The target is a VOC family protein from Actinomycetes, and the sequence shown may be only one domain of it.

Target sequence: MHEANGAATVWPVLLYRDAAKAIDWLVEAFGLTRNLVVPDDGGRIVHAELGWRGGVITLGGYDEDAAFSNLKPGGGAVYLVAADPDARFARATAAGAEVVRPLKDEDYGSRTFTVRDLEGNSWTFGTYGGAAPPQA

Starting binder, a minibinder of 78 residues: DDDDDDGLYIPEDVSDAEIIARVQRFLAYFDLMATKSSRRKYLKRTILKFLKKLMKRFPDNPDLQRALEEARRYIEAQ

Backbone model:
Amino acid sequence: MHEANGAATVWPVLLYRDAAKAIDWLVEAFGLTRNLVVPDDGGRIVHAELGWRGGVITLGGYDEDAAFSNLKPGGGAVYLVAADPDARFARATAAGAEVVRPLKDEDYGSRTFTVRDLEGNSWTFGTYGGAAPPQA
Amino acid sequence: DDDDDDGLYIPEDVSDAEIIARVQRFLAYFDLMATKSSRRKYLKRTILKFLKKLMKRFPDNPDLQRALEEARRYIEAQ
């Protein structure tokens, strides 16, 4: 088995108009972990990393003058592998997530839902884990 | 909560290698994000404060201190 942290080689980048509020909401709604939060002097978030099962999602404040200015708030989509999608769905809806696709069993063998966060990014949680190497 | 960080967060029980990796990822962001001189100065100041806080957080770790000092010198030269 690979070591858990630092093994992920693909990290989504999400930009938010209010990244501090978004971090709090994403932790509450989805159970992501705070791995790093770096504010500036005014309390705006210049860089943050939220963890999920060994993966890392990066986020920060939207800046129309930065290299990432093409990443408008609300334009992102992420799929997260979850063992417990029913509990995740209940938690997300209790936090006020907008349901895009309700919790359902898909024909390809995944129990899956999609919601939007406070700024419109799409988050899909599903039991399908992709083609992973067998363990042991 | 009652710590003297003003919203800076990093877990206390991560390895040195993980701390260094997180620092290196943030430094890579600086190179991508700092396209205008006023933005560059702003980000530079924020990163230097972050590195100083990390050095204070882990004072009895000479390998980590050396890596953080190297990162600080790199940023100061930018």

Every structure described here is a computer model, and every effect on binding is a model's estimate from that structure; nothing has been measured in a laboratory.

The first edit is Leu32Met. Leu32 sits in the binder's first helix, where its nonpolar side chain rests against the target's Phe68. With Leu32Met introduced, the predicted affinity of the binder for the target rises by a large margin, so this design becomes the template. Met32 keeps the contact with Phe68 and also reaches the target's Val13. Methionine is nonpolar like leucine but longer and more flexible, which probably lets it cover more of this greasy patch. Nearby, the binder's Arg22 and Arg25 also gain contacts with the target's Glu49, so the side chain at 32 may not account for the whole gain.

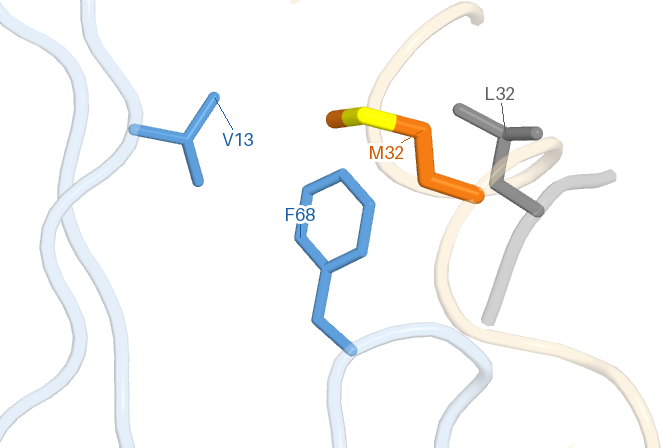
Leu32Met in close-up, with the old side chain in gray, the new one in orange and the target's Val13 and Phe68 in blue. The close-ups each come from a single predicted structure, whose polar contacts are dashed; the text goes by what most predictions agree on, which may be fewer bonds.

Next comes Tyr29Phe, one helical turn before Met32. In the template, Tyr29 lies against the target's His47, and its side chain hydrogen-bonds to the backbone of the target's Val46. The edit removes only the hydroxyl group. Comment attached to Tyr29Phe: it seems to hurt binding, by the model's estimate, and the template stays as it was. Phe29 still covers His47 and adds Thr58, but the hydrogen bond is gone, because phenylalanine has no hydroxyl to make it. That loss is a plausible reason for the weaker prediction, though Met32 also lets go of Val13 in this model.

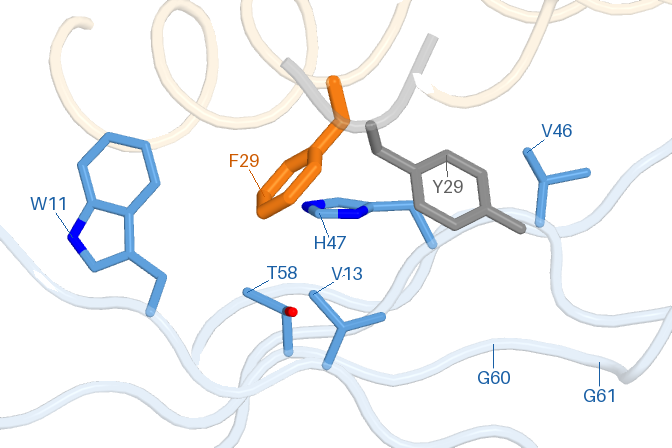
Tyr29Phe in close-up, with the target's Trp11, Val13, Val46, His47, Thr58, Gly60 and Gly61.

Leu43Val moves to the binder's second helix. Leu43 comes near the target's Val46 but makes little real contact with it, and valine is the smaller side chain. Leu43Val yields a binder that, compared to the running best, is predicted to grip the target more firmly, and it is carried forward as the new template. Val43 now sits snugly against Val46, one nonpolar side chain on another. The shorter residue may simply fit better here. The edit also has a side effect: Tyr29 gives up His47 and its hydrogen bond to Val46, and turns to Phe68 instead. The overall prediction improves despite that loss.

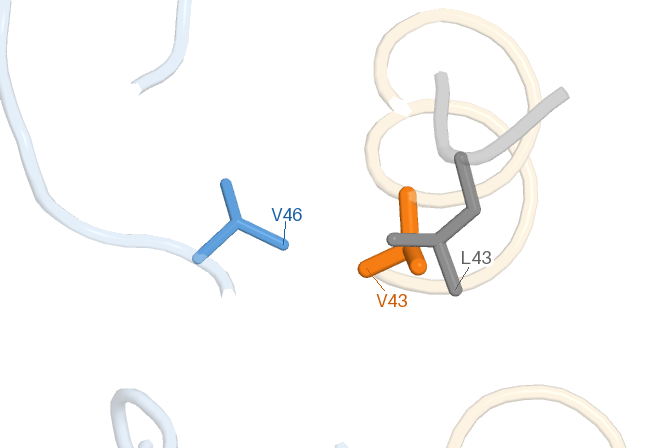
Leu43Val in close-up, with the target's Val46.

Tyr9Val is in the loop that leads into the first helix. Tyr9 packs against the target's Arg34 and Val37, and its backbone pairs with the backbone of Val37 through a hydrogen bond. Here's my read on Tyr9Val: probably a loss in affinity, as modelled, so the template is unchanged. Val9 keeps the same partners and the same backbone hydrogen bond, so the list of contacts doesn't explain the drop. One possibility is that valine, being much smaller than tyrosine, covers those partners less fully.

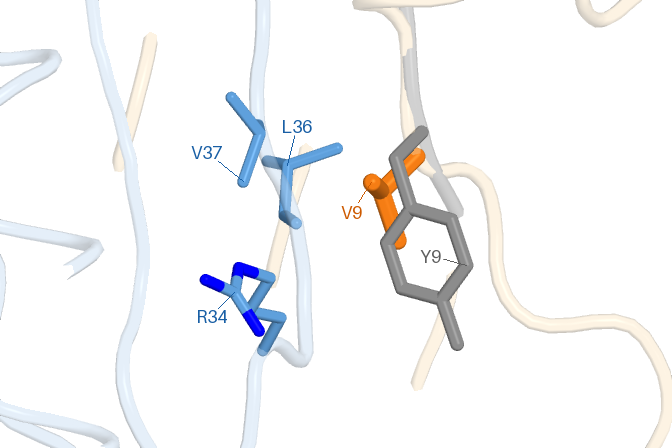
Tyr9Val in close-up, with the target's Arg34, Leu36 and Val37.

Phe26Leu returns to the first helix. Phe26 lies over the target's Val38, Val46 and His47, a broad aromatic ring on a mostly nonpolar surface. With Phe26Leu introduced, the predicted affinity of the binder for the target falls steeply, and the template stands. The model doesn't settle on a reliable position for Leu26, so its contacts can't be read with any confidence. Leucine is nonpolar too, which suggests that greasiness alone is not enough here and that the size or aromatic character of phenylalanine matters.

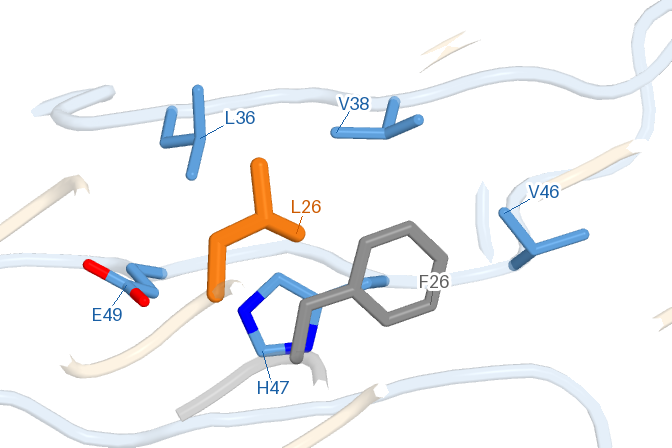
Phe26Leu in close-up, with the target's Leu36, Val38, Val46, His47 and Glu49.

Gly7Lys puts a long, positively charged side chain into the loop near the binder's start. Gly7 has no side chain of its own and only brushes the target's Val37 and Pro39. Comment attached to Gly7Lys: it seems to hurt binding in the model's estimate, and the template is kept. Lys7 does settle against Pro39, so the edit gains a contact and still loses ground. The contacts alone don't say why.

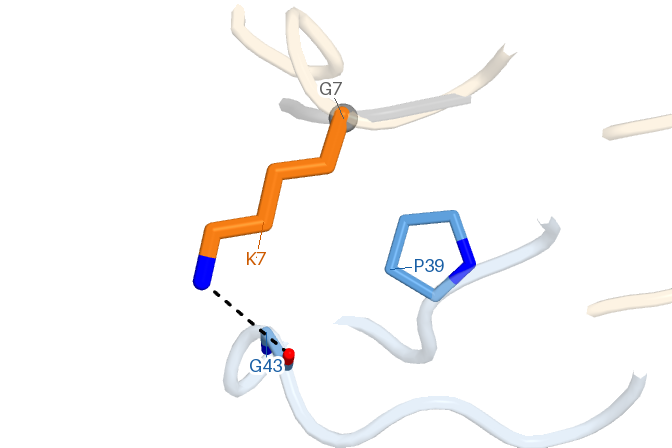
Gly7Lys in close-up, with the target's Pro39 and Gly43.

Tyr29Lys goes back to position 29, where, since Leu43Val, the tyrosine rests on the target's Phe68. Lysine swaps the aromatic ring for a flexible chain with a positive charge at its tip. Tyr29Lys yields a binder that, compared to the running best, is predicted to grip the target less firmly, so it is set aside. Lys29 lies against His47 and its side chain hydrogen-bonds to the backbone of Val46, much as the tyrosine once did. That bond evidently doesn't make up for what is lost. A likely cost is the aromatic contact with Phe68, which a charged chain replaces poorly, though Arg22 and Arg25 also lose contacts nearby.

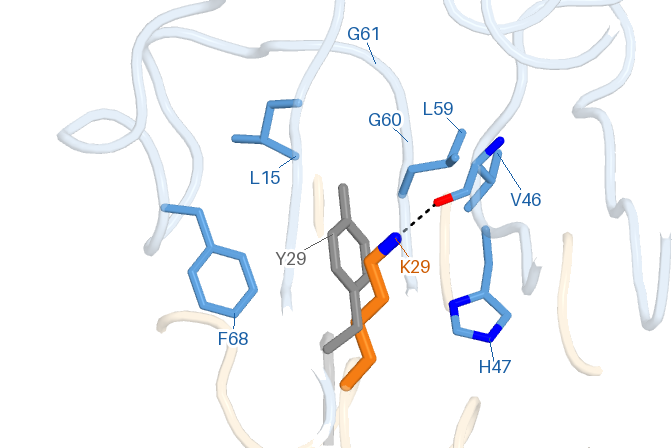
Tyr29Lys in close-up, with the target's Leu15, Val46, His47, Leu59, Gly60, Gly61 and Phe68.

Gly7Asp tests the same loop position with a short, negatively charged side chain. As before, the glycine it replaces only grazes Val37 and Pro39. Here's my read on Gly7Asp: probably a loss in affinity, again as a prediction, and the template remains. Asp7 packs against Pro39, just as Lys7 did. Since side chains of opposite charge both do worse, charge by itself is an unlikely explanation. Perhaps this spot favors the small size or the flexibility of glycine.

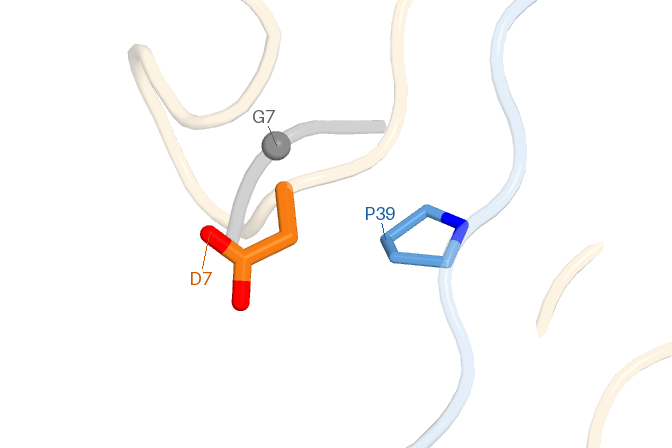
Gly7Asp in close-up, with the target's Pro39.

Tyr29Val replaces the same Phe68-facing tyrosine with a small, nonpolar side chain. With Tyr29Val introduced, the predicted affinity of the binder for the target holds steady, and with no clear gain the template is retained. Val29 touches both His47 and Phe68, and the binder's Met33 picks up a contact with the target's Ala67. A compact nonpolar residue seems to be tolerated here, perhaps because it still suits the greasy side of Phe68.

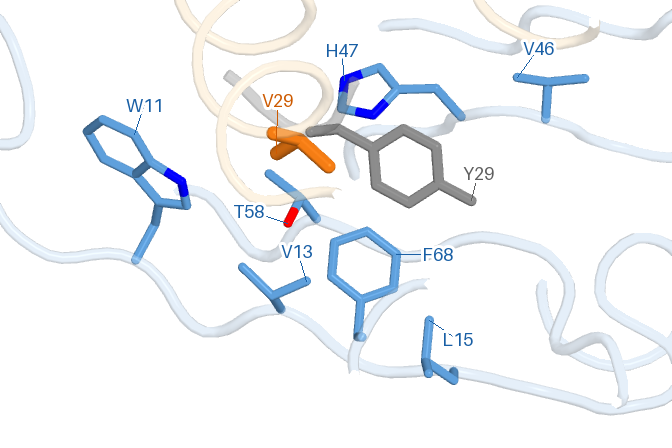
Tyr29Val in close-up, with the target's Trp11, Val13, Leu15, Val46, His47, Thr58 and Phe68.

Tyr29Asn keeps the side chain small but makes it polar, again in place of the tyrosine on Phe68. Comment attached to Tyr29Asn: it seems to hurt binding badly, according to the model, and the template is unchanged. Asn29 leaves Phe68 and merely skims His47. Other binder residues pick up contacts, including Phe26 with Leu36 and Lys36 with Asp65, yet the prediction still drops sharply. Set beside valine, which is of similar size, asparagine probably suffers from its polarity: it sits near nonpolar surface without a hydrogen bond to pay for it.

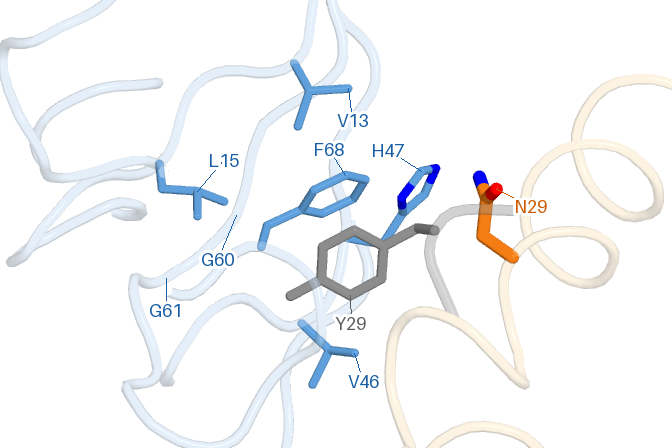
Tyr29Asn in close-up, with the target's Val13, Leu15, Val46, His47, Gly60, Gly61 and Phe68.

Ser37Tyr lies in the loop between the binder's two helices. Ser37 is small, packs against the target's Asp65, and uses its side chain to hydrogen-bond to the backbone of that residue. Ser37Tyr yields a binder that, compared to the running best, is predicted to grip the target far less firmly, so the serine stays in the template. Tyr37 finds no lasting contact with the target, and the serine's hydrogen bond disappears. The tyrosine is probably too bulky for the place serine occupies. Arg22 also loses contacts with Leu36 and Glu49, so the damage may not be confined to the loop.

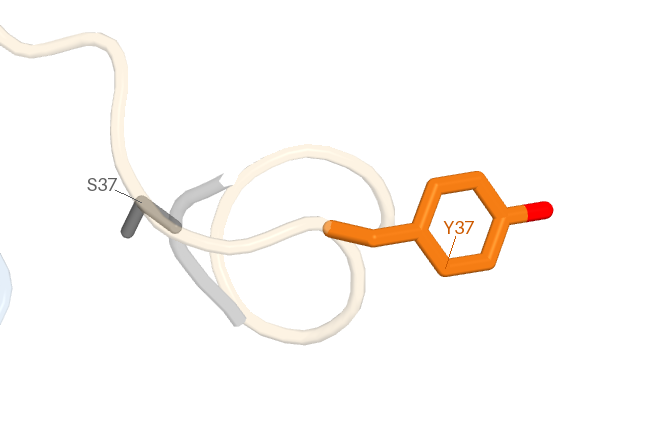
Ser37Tyr in close-up, with the old binder laid onto the new pose and no target residue close enough to be drawn.

Arg22His changes a residue in the first helix that already has plenty to do. Arg22 packs against the target's Asn35, Leu36 and Glu49, and its side chain hydrogen-bonds to the backbone of Asn35. Here's my read on Arg22His: probably a gain in affinity, on the model's evidence, and the edit joins the template. His22 keeps all of those contacts and adds a hydrogen bond to Glu49. That extra polar contact is a reasonable explanation for the improvement. There are shifts elsewhere too: Tyr29 now reaches Gly60, and both Met33 and Ser37 touch Ala67.

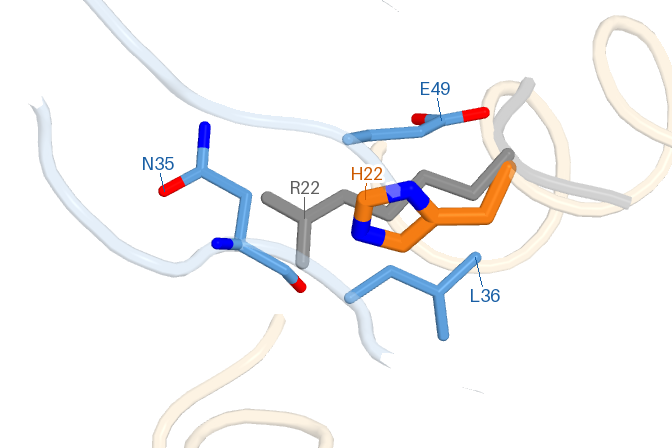
Arg22His in close-up, with the target's Asn35, Leu36 and Glu49.

Tyr9Ile revisits the first loop, where the tyrosine still packs on Arg34 and Val37 and shares a backbone hydrogen bond with Val37. With Tyr9Ile introduced, the predicted affinity of the binder for the target holds steady, and the template keeps its tyrosine. Ile9 preserves all of those contacts. Isoleucine is larger than valine, so it may cover the surface well enough to stand in for tyrosine where valine falls short. The comparison is not perfectly clean, because the template gained Arg22His between the two tests.

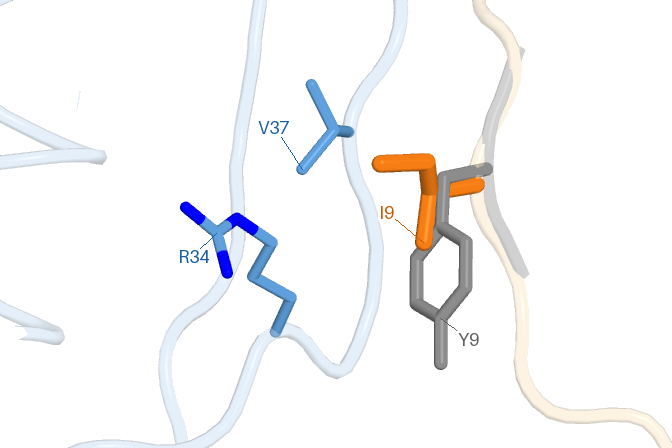
Tyr9Ile in close-up, with the target's Arg34 and Val37.

Tyr29Phe now gets a second hearing, in a changed setting. Tyr29 packs on the target's Val13, Gly60 and Phe68, and no longer makes the hydrogen bond to Val46 that it had when this edit was first tried. Comment attached to Tyr29Phe: it seems not to matter for binding, as far as the model can tell, and the template is kept. Phe29 holds the same three neighbors and adds Leu15. With no hydrogen bond left to lose, removing the hydroxyl probably costs little. The same edit can thus be predicted to do different things in different templates.

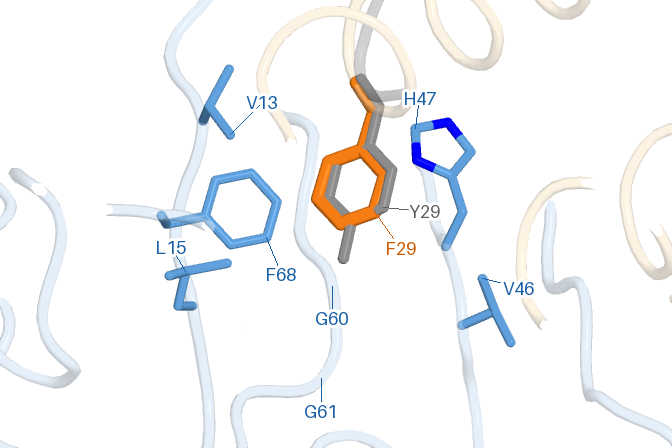
Tyr29Phe in the later template in close-up, with the target's Val13, Leu15, Val46, His47, Gly60, Gly61 and Phe68.

Arg39Gln is near the start of the second helix. Arg39 is positively charged and forms a salt bridge with the target's negatively charged Asp63. Glutamine is polar but carries no charge. Arg39Gln yields a binder that, compared to the running best, is predicted to grip the target just as firmly, so the template doesn't change. Gln39 trades the salt bridge for a hydrogen bond to Asp63 and packs against it. That bond seems to be a fair substitute, which suggests that a full charge is not essential here.

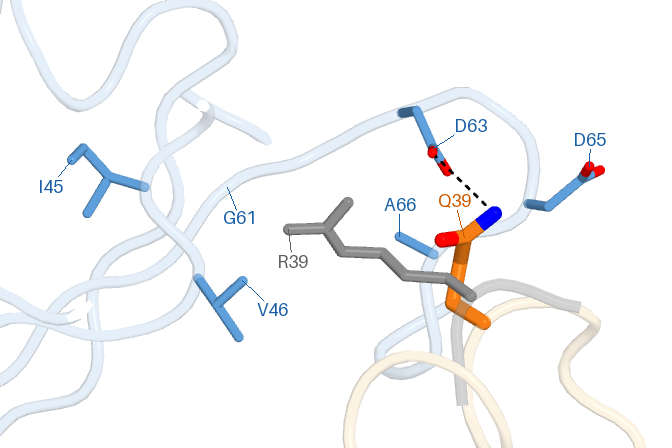
Arg39Gln in close-up, with the target's Ile45, Val46, Gly61, Asp63, Asp65 and Ala66.

Leu8Asn is in the first loop, beside Tyr9. Leu8 packs its nonpolar side chain against the target's Val38. Here's my read on Leu8Asn: probably a loss in affinity, by prediction, and the leucine stays in the template. Asn8 only grazes Val37, Val38 and Pro39. A polar side chain is a poor match for these nonpolar neighbors, which likely explains much of the drop. Met33 and Ser37 also lose their contacts with Ala67, some distance along the binder.

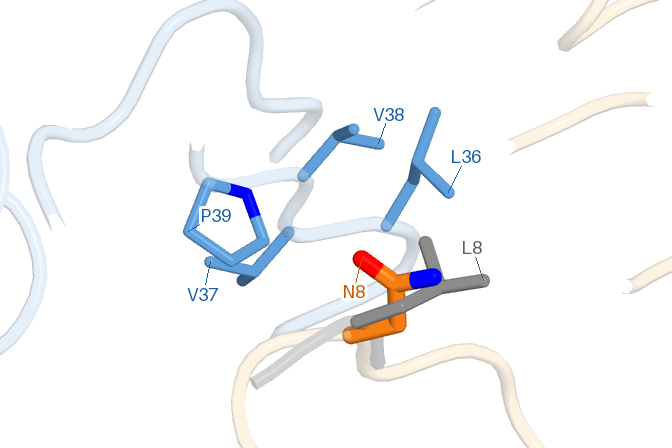
Leu8Asn in close-up, with the target's Leu36, Val37, Val38 and Pro39.

Tyr29Trp puts the largest aromatic side chain in place of the tyrosine that packs on Val13, Gly60 and Phe68. With Tyr29Trp introduced, the predicted affinity of the binder for the target falls, and the template stands. On paper Trp29 looks well connected: it touches Val13, Leu15, His47, Thr58, Leu59 and Gly60, and its side chain hydrogen-bonds to the backbone of Val46. However, it gives up Phe68, and Met33 and Ser37 lose Ala67. The extra bulk may force these rearrangements, but the contacts don't settle the matter.

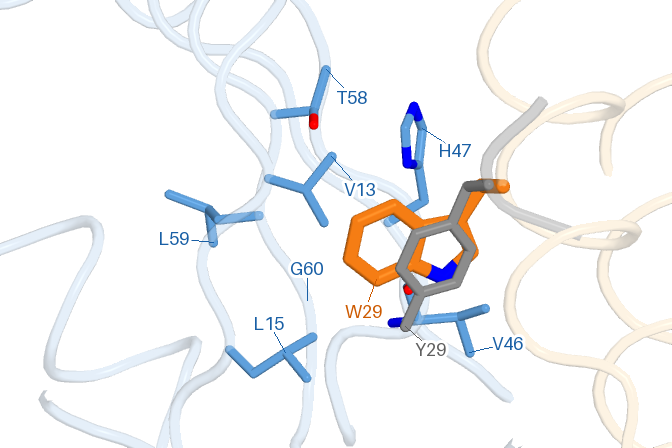
Tyr29Trp in close-up, with the target's Val13, Leu15, Val46, His47, Thr58, Leu59 and Gly60.

The best design overall is therefore the template that carries Leu32Met, Leu43Val and Arg22His together, and it is predicted to bind far better than the starting binder.

Final binder: DDDDDDGLYIPEDVSDAEIIAHVQRFLAYFDMMATKSSRRKYVKRTILKFLKKLMKRFPDNPDLQRALEEARRYIEAQ

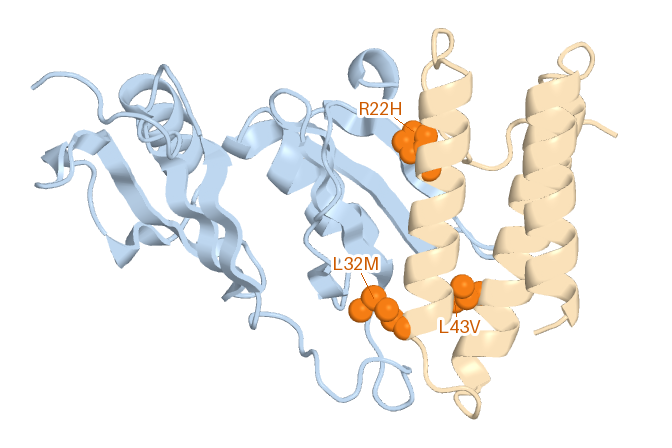
The whole final complex, with the target in pale blue, the binder in pale orange and the side chains that differ from the start as orange spheres.

What does this target want from a binder? The predictions favor nonpolar side chains along the first helix and the loop before it. Position 26 appears to need phenylalanine, over Val38, Val46 and His47; leucine is not enough. Position 32 favors methionine, which reaches both Val13 and Phe68. Position 8 should stay nonpolar against Val38, and position 9 does well with tyrosine or isoleucine, while valine looks too small. On the second helix, valine at 43 suits Val46 better than leucine does.

Position 29 takes tyrosine, and valine or phenylalanine can match it, although phenylalanine does worse where tyrosine's hydrogen bond to Val46 is in place. Asparagine, lysine and tryptophan are all predicted to weaken binding there, so a polar, charged or very bulky side chain is best avoided.

Polar groups pay off where the target offers a partner. Histidine at 22 is favored beside Asn35 and Glu49, and either arginine or glutamine at 39 can answer Asp63. The final model also shows Arg25 paired with Glu49 and Lys49 paired with Asp41; neither was varied, but keeping these positive charges opposite acidic residues is sensible. Finally, the loops have little room to spare: the predictions favor glycine at 7 over lysine or aspartate, and a small serine at 37 over tyrosine.